# Mutating a nanobody against ribosomal protein bL9

The target is the bacterial large ribosomal subunit protein bL9.

Target sequence: MKVILIEDVKGLGKAGNRVDVKDGYAHNYLLPKKIAIHATAGNVKKLEQAKQKELFEAEKTKKEAETLKVRLEGLSVTIPMLTQEEDKEKLYGSVSVNDLVNSLKEEGIIIEKSAVILEQPLKALGIYEVIVRLHPEVQAKVKVWIVQK

Starting nanobody, numbered sequentially along the chain: QVKLEESGGGLVQAGGSLRLSCAASERTLSKHPMAWFRQAPGAEREFVAVINSDGDNTYYADSVKGRFTISRDNAKVTVYLQMNNLKREDTAVYFCAVDKFPVMLVPSGLFEYWGQGTQVTVSS

Predicted starting complex, target first:
Amino acid sequence: MKVILIEDVKGLGKAGNRVDVKDGYAHNYLLPKKIAIHATAGNVKKLEQAKQKELFEAEKTKKEAETLKVRLEGLSVTIPMLTQEEDKEKLYGSVSVNDLVNSLKEEGIIIEKSAVILEQPLKALGIYEVIVRLHPEVQAKVKVWIVQK
Amino acid sequence: QVKLEESGGGLVQAGGSLRLSCAASERTLSKHPMAWFRQAPGAEREFVAVINSDGDNTYYADSVKGRFTISRDNAKVTVYLQMNNLKREDTAVYFCAVDKFPVMLVPSGLFEYWGQGTQVTVSS
Repeated sequence: MKVILIEDVKGLGKAGNRVDVKDGYAHNYLLPKKIAIHATAGNVKKLEQAKQKELFEAEKTKKEAETLKVRLEGLSVTIPMLTQEEDKEKLYGSVSVNDLVNSLKEEGIIIEKSAVILEQPLKALGIYEVIVRLHPEVQAKVKVWIVQK
Repeated sequence: QVKLEESGGGLVQAGGSLRLSCAASERTLSKHPMAWFRQAPGAEREFVAVINSDGDNTYYADSVKGRFTISRDNAKVTVYLQMNNLKREDTAVYFCAVDKFPVMLVPSGLFEYWGQGTQVTVSS
């Protein structure tokens, strides 16, 4: 008989899957334990409608992230920093994630530290592309200009 | 189901103070930026303040800078708005919201969850 799984069942399928099982397995275990429901035309249709709505909402969220990406990539952020006496191209300190977040705030951009991907602090003057993760599938490259104070 | 519940509104004389609270139903919301918006009668909803998840990065609308302070308590999953030196222009329904993304371009965020609002009325 055909059933729809409500939860993951190892060796059978994941929650939401339609599976064909032995009638005894369904009647004596899956259905009474509420691990599955009957794959009626009505239940199958409701499952398909819910899945389509979920996909639509996920795509909408991704598009919103892509719009935010375009807006961020249209910006340039300038960070004035003190440089070393002996090497005017090298910073006295460095530019960390915290420094980037604080500089972005001055531009009206509030960002979570965990969304900024910076493997090492920036230690020299120059133009950098700082990666910001907006969504699992969407990243923005924000131009950062580190200039002499 | 995610719920945001504002409280602490009321009637206050100009120059007075109020403290608004917004409690969230889901602990995972402590990992998102939270914000306050307000809407006066006949006006568009406007941004008031935002705070990041760690509580150390805040931004305010120009109209409330120096008078309002946003804060949060992540153990209680609650955001606060301390409103001092209230003016008649601060009269509005105040809403809390949770940001949908880890980045907000003020004043236009994409907020996934909104509260029902709490009325603040400032009398002369």

Every structure here, and every verdict on whether a mutation helps, harms or preserves binding, is computed rather than measured.

## Trial 1: Lys100→Ser/Phe101→Leu

The Lys100→Ser/Phe101→Leu variant is built from the starting design, our first running best, and is predicted to be the weaker binder. Both positions lie in the nanobody's CDR3 loop and face a target helix. Lys100 forms a salt bridge with the target's Glu64, while Phe101 lies against Thr61, Glu64, Ala65 and Leu68.

The variant has no reliably modelled binding position. Serine lacks lysine's charge and reach, and leucine offers less surface than an aromatic ring, so either mutation could be responsible. Neither is kept.

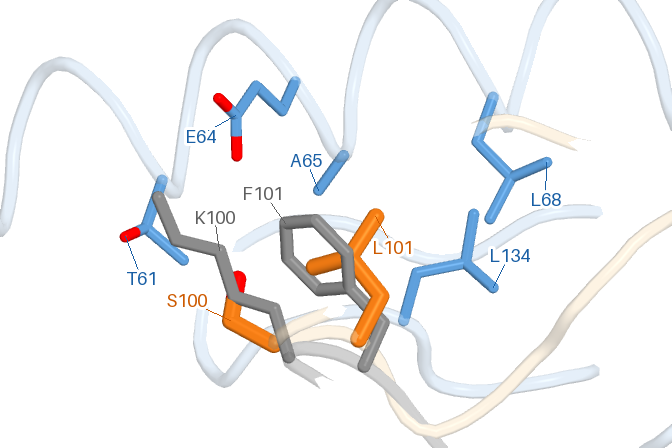
Lys100→Ser/Phe101→Leu near target residues Thr61, Glu64, Ala65, Leu68 and Leu134, with old side chains in gray, new ones in orange and the target's residues in blue. In every panel, a dashed line is a polar contact in that particular model; the text counts only contacts that most of the models share.

## Trial 2: Leu105→Ile

The predicted effect of Leu105→Ile on affinity is beneficial. In CDR3, Leu105 touches Leu68 and Arg71 of the target helix and Ile109 of a target strand. Isoleucine keeps the contacts with Leu68 and Arg71 but trades Ile109 for Leu72.

The two side chains are nonpolar isomers, so the likely difference is shape: branching closer to the backbone may fit this hydrophobic patch better. Ile105 enters the running best.

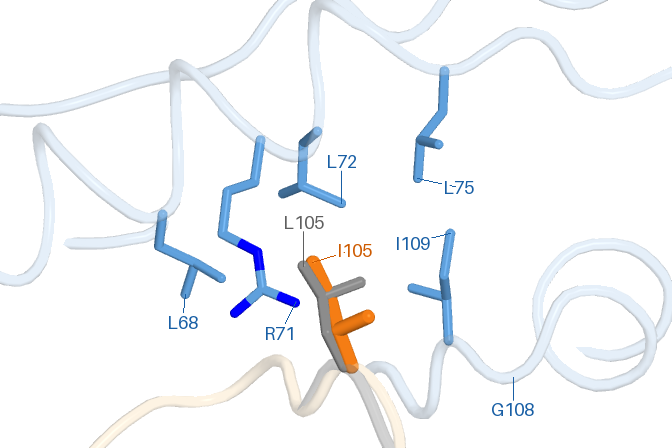
Leu105→Ile among target residues Leu68, Arg71, Leu72 and Ile109.

## Trial 3: Val106→Pro

With Val106→Pro engineered into CDR3, the nanobody is expected to be a looser partner for the target. Val106 rests against the target's Gly108 and makes a backbone-to-backbone hydrogen bond with it. Proline only grazes Gly108, and the bond disappears. Nearby, the binder's Ile105 shifts from the target's Leu68 to Ile109, and the binder's Leu110 picks up Leu68.

Proline has no amide hydrogen to donate and restricts the backbone's shape, which plausibly explains the loss. Val106 stays.

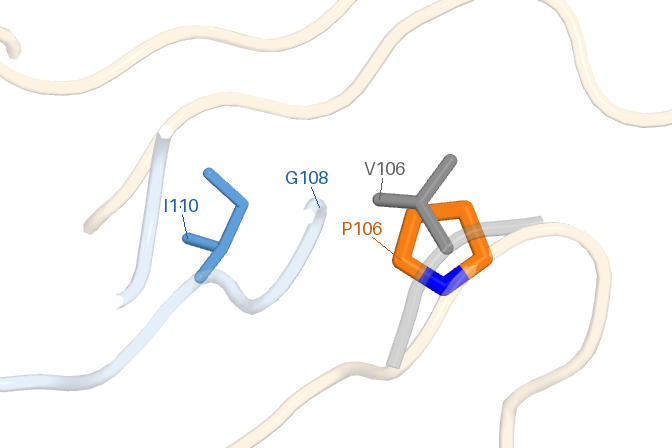
Val106→Pro beside target residues Gly108 and Ile110.

## Trial 4: Val103→Tyr

The Val103→Tyr variant is likely, by prediction, to bind far less avidly than the running best. Val103 of CDR3 nestles among the target's Leu72, Ile111 and Leu134, where the helix meets the strands. With tyrosine there, no dependable complex emerges.

A reasonable inference is that this nonpolar pocket suits a compact side chain and cannot take a large ring with a polar tip. The mutation is dropped.

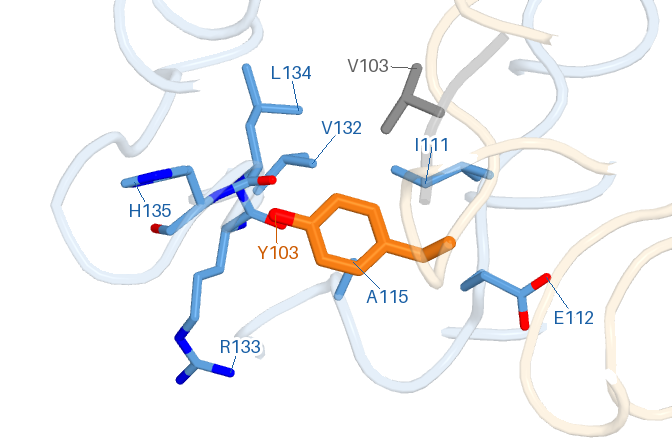
Val103→Tyr, with the variant laid onto the earlier design's pose, near target residues Ile111, Glu112, Ala115 and Leu134.

## Trial 5: Asn52→Pro/Ile105→Leu

Asn52→Pro/Ile105→Leu is computed to leave binding about as it is. In CDR2, Asn52 only brushes the target's Glu112, and proline makes similarly faint contact with Ile110 and Glu112. In CDR3, restoring Leu105 swaps the target's Leu72 back for Ile109. The binder's Val106 gains contact with the target's Ile110, while its Tyr59 loses Gly108 and its Leu110 loses Glu64.

Since isoleucine outperforms leucine in trial 2, Pro52 may be offsetting the reversion, though the contacts do not make clear how. The running best is unchanged.

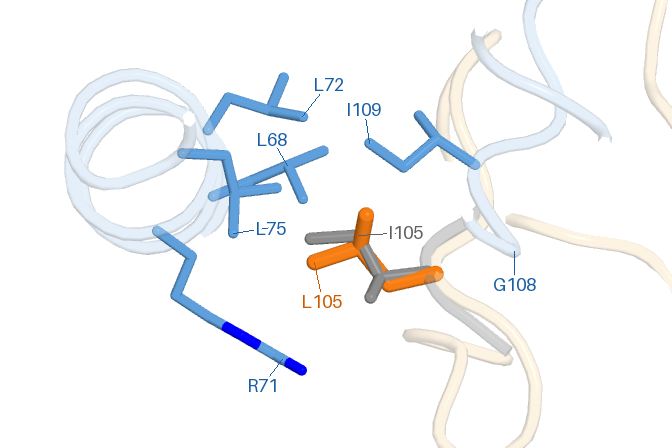
Ile105→Leu among target residues Leu68, Arg71, Leu72 and Ile109.

## Trial 6: Phe101→Glu

For Phe101→Glu, the predicted consequence for complex formation is a large loss. The CDR3 ring that covers the target's Thr61, Glu64, Ala65 and Leu68 gives way to a carboxylate, and the nanobody can no longer be placed with confidence.

Unlike trial 1, this trial tests position 101 alone. Glutamate probably both forfeits the ring's packing and brings a negative charge close to the target's Glu64. Phe101 is retained.

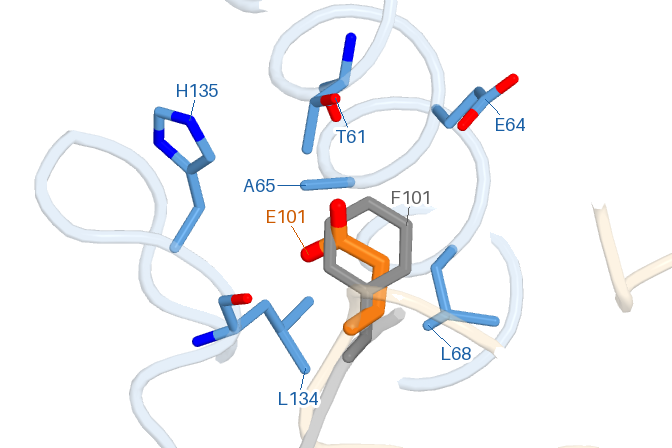
Phe101→Glu facing target residues Thr61, Glu64, Ala65 and Leu68.

## Trial 7: Met104→Glu/Ile105→Leu

Built from the running best, the Met104→Glu/Ile105→Leu variant is predicted to be much the weaker binder. In CDR3, Met104 pairs its backbone with that of the target's Ile110 through a hydrogen bond, and Ile105 contacts Leu68, Arg71 and Leu72. After the mutations, the modelled binding position is too uncertain to give contacts.

The starting design also has Leu105, differs from this variant only at position 104, and does form a defined complex. That points to Glu104, whose charge may be unwelcome beside a nonpolar strand. Neither mutation is carried forward.

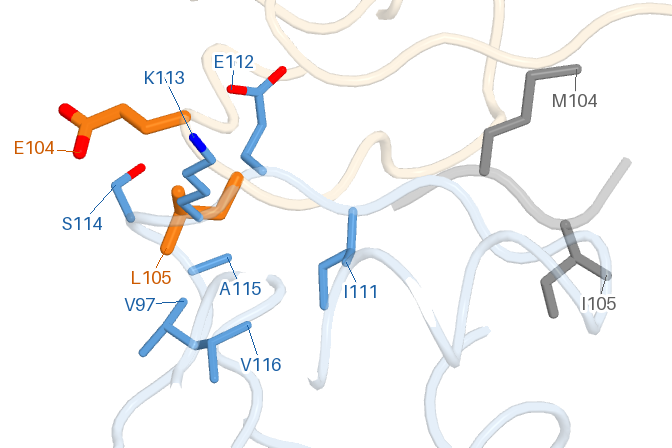
Met104→Glu/Ile105→Leu, with the variant laid onto the earlier design's pose, near target residues Ile111, Glu112, Lys113 and Ala115.

## Trial 8: Met104→Phe

The computed effect of Met104→Phe on affinity is favorable. This CDR3 position keeps its backbone hydrogen bond to the target's Ile110. The neighboring Ile105 adds contact with the target's Ile109, while the binder's Ser108 loses its hydrogen bond to Arg71.

The ring itself makes no new target contact, so the explanation is incomplete. A bulky, less flexible nonpolar side chain may help hold CDR3 in a shape that fits the strand. Phe104 joins the running best.

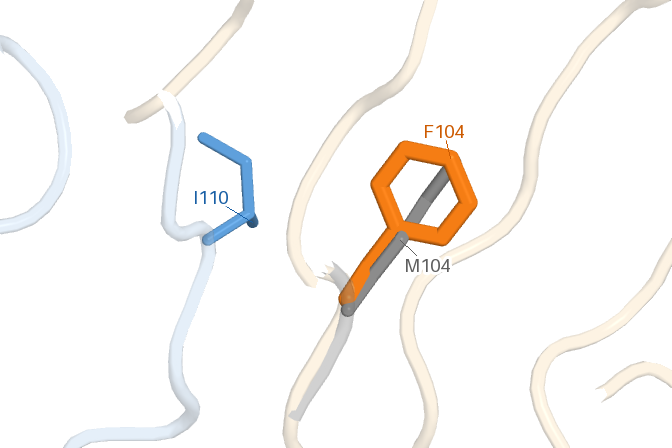
Met104→Phe beside the target's Ile110.

## Trial 9: Phe104→Thr

Putting Phe104→Thr into CDR3 is predicted to give the target a looser partner. The backbone hydrogen bond to the target's Ile110 survives, and the binder's Ser108 even gains hydrogen bonding to Arg71 through both its backbone and its side chain.

Added hydrogen bonds evidently do not guarantee a better prediction, and the contacts do not account for this result. Taken together, methionine, glutamate, phenylalanine and threonine suggest that position 104 prefers a large nonpolar side chain. Phe104 stays.

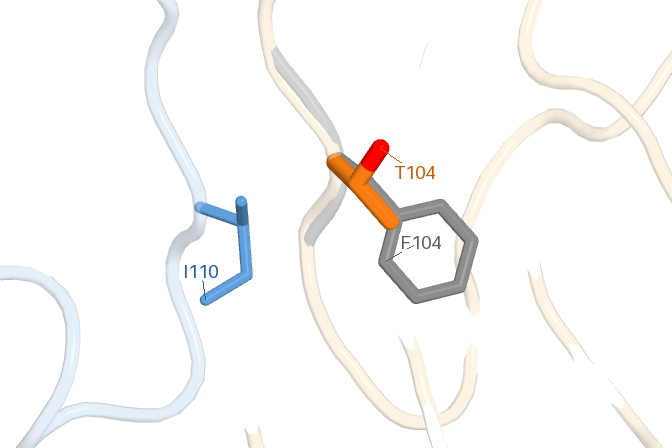
Phe104→Thr beside the target's Ile110.

## Trial 10: Pro33→Lys/Tyr59→Ser

The Pro33→Lys/Tyr59→Ser variant is expected to bind much less avidly than the running best. Pro33 in CDR1 sits against the target's Glu112, whereas lysine contacts Ile110 and forms no salt bridge with that glutamate. Tyr59 in CDR2 spans the target's Gly108 and Ile110, but serine reaches only Ile110. The binder's Thr58 gains a backbone hydrogen bond to the target's Lys105, as Asn57 loses its contact with that residue.

Losing proline's rigidity, placing a charge near Ile110 and removing the aromatic ring could each matter, and this trial cannot separate them. Both mutations are discarded.

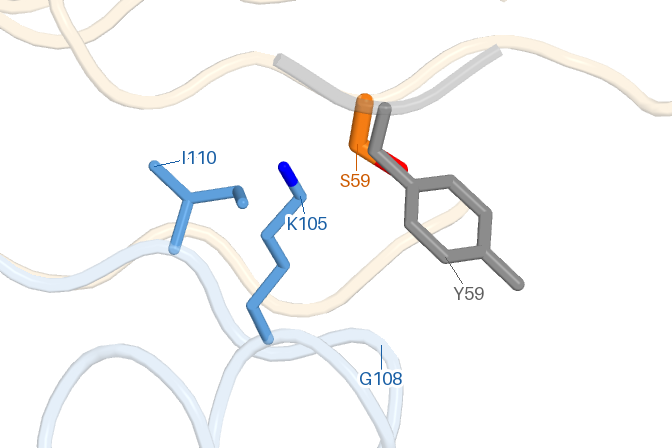
Tyr59→Ser near target residues Lys105, Gly108 and Ile110.

## Trial 11: Ser108→Asn

Ser108→Asn is predicted to make no real difference to binding. In the running best, this CDR3 serine has only a glancing contact with the target's Arg71, and asparagine does no more.

The position appears peripheral, so one small polar side chain serves about as well as another. The running best keeps Ser108.

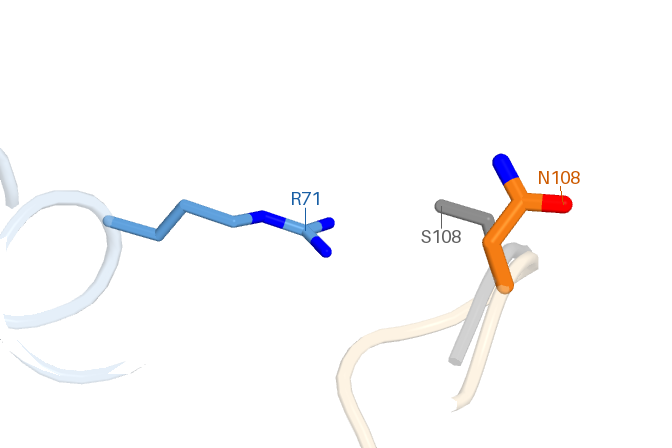
Ser108→Asn near the target's Arg71.

## Trial 12: His32→Arg/Leu110→Phe

For His32→Arg/Leu110→Phe, the modelled consequence for complex formation is a gain. In CDR1, His32 just skims the target's Glu112, and arginine has no persistent target contact. In CDR3, Leu110 touches the target's Glu64, while phenylalanine extends across Glu64, Thr67 and Leu68.

Broader coverage of the helix by an aromatic ring is a plausible contribution. However, neither mutation is tested alone, and Arg32 could act indirectly, so the credit belongs to the pair. Both enter the running best.

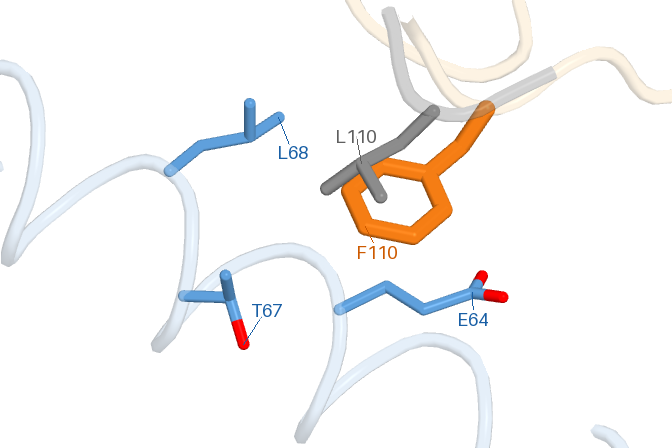
Leu110→Phe against target residues Glu64, Thr67 and Leu68.

## Trial 13: Val103→Arg

The Val103→Arg variant is computed to be a far weaker binder than the running best. At this stage, Val103 of CDR3 fits among the target's Leu68, Ile111 and Leu134. Arginine leaves the nanobody without a trustworthy binding position.

Burying a long, charged side chain among aliphatic residues is generally costly. Together with tyrosine in trial 4, this suggests a pocket that tolerates little added bulk or polarity. Val103 remains.

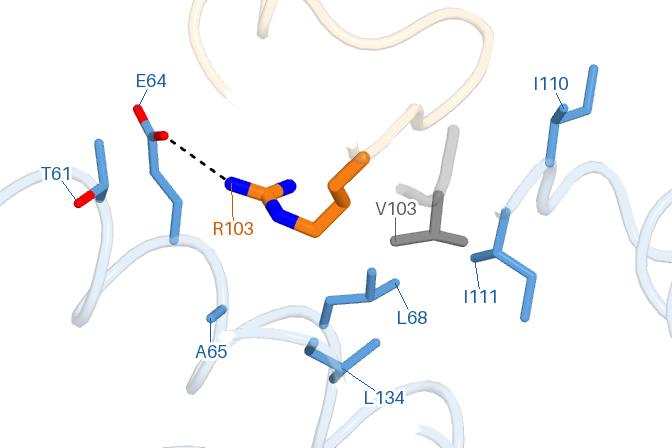
Val103→Arg with target residues including Leu68, Ile110, Ile111 and Leu134.

## Trial 14: Ser53→Gly

Ser53→Gly has no appreciable predicted effect on affinity. This CDR2 serine hydrogen-bonds to the target's Glu112 through its backbone and its hydroxyl. Glycine preserves only the backbone bond.

The hydroxyl seems dispensable, perhaps because water can satisfy the glutamate about as well. With no gain, Ser53 stays in the running best.

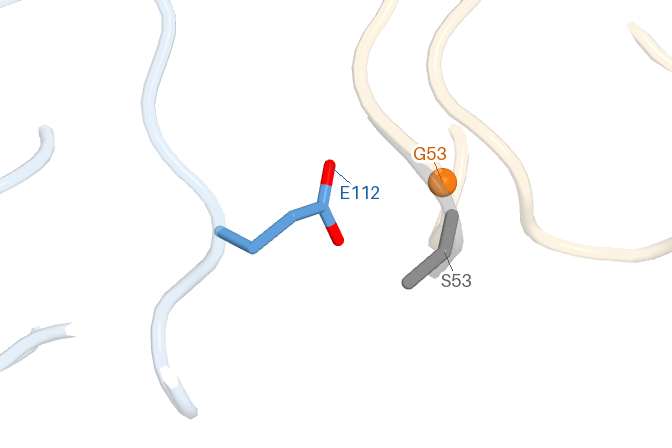
Ser53→Gly beside the target's Glu112.

## Trial 15: Pro33→Asp/Phe101→Tyr

Introducing Pro33→Asp/Phe101→Tyr is predicted to make the nanobody a much looser partner. Beforehand, Pro33 of CDR1 contacts the target's Glu112, and Phe101 of CDR3 covers Thr61, Glu64, Ala65 and Leu68. Afterward, no convincing arrangement of the complex is found.

Aspartate may repel Glu112, and tyrosine's hydroxyl may fit poorly against the helix. Because the mutations arrive together, we cannot conclude that tyrosine alone is harmful. Neither is adopted.

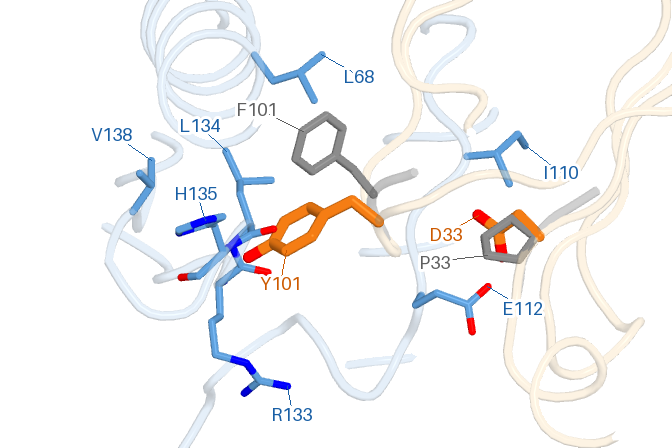
Pro33→Asp/Phe101→Tyr, with the variant laid onto the earlier design's pose, near target residues Leu68, Ile110, Glu112 and Leu134.

## The final design

The best design overall comes from trial 12 and carries His32→Arg/Met104→Phe/Leu105→Ile/Leu110→Phe. It is predicted to bind far better than the starting nanobody, and its interface is modelled with confidence.

Final sequence: QVKLEESGGGLVQAGGSLRLSCAASERTLSKRPMAWFRQAPGAEREFVAVINSDGDNTYYADSVKGRFTISRDNAKVTVYLQMNNLKREDTAVYFCAVDKFPVFIVPSGFFEYWGQGTQVTVSS

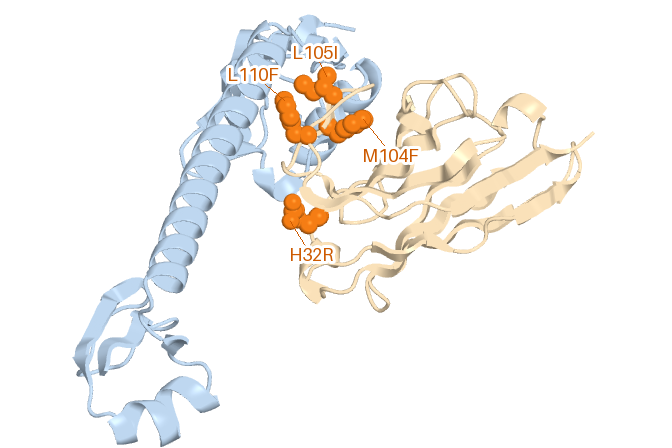
The whole final complex, with the target in pale blue, the nanobody in pale orange and the side chains that differ from the start as orange spheres.

## What this target wants from a binder

The predictions favor a largely nonpolar CDR3 that covers the target helix from Thr61 to Leu72 and pairs with the neighboring strand. On the binder, that means phenylalanine at 101, a compact valine at 103 and isoleucine at 105. Phenylalanine at 110 widens the helix contact, although its predicted benefit is seen only alongside Arg32.

Backbone hydrogen bonds join the binder's Pro102, Phe104 and Val106 to the target's Glu112, Ile110 and Gly108, respectively. Here the predictions prefer a large nonpolar side chain at 104 and valine over proline at 106.

Around this core, the binder's Lys100 forms a salt bridge with the target's Glu64, and Asp54 and Asp56 do so with Lys113. The aspartates are untested. Lys100, Pro33 and Tyr59 are mutated only in pairs, all predicted to bind worse, so keeping them is the cautious choice. Binder positions 53 and 108, and possibly 52, look more tolerant.

Above all, the predictions argue against negative charge at binder positions 101 and 104, and against bulky polar or charged side chains at 103.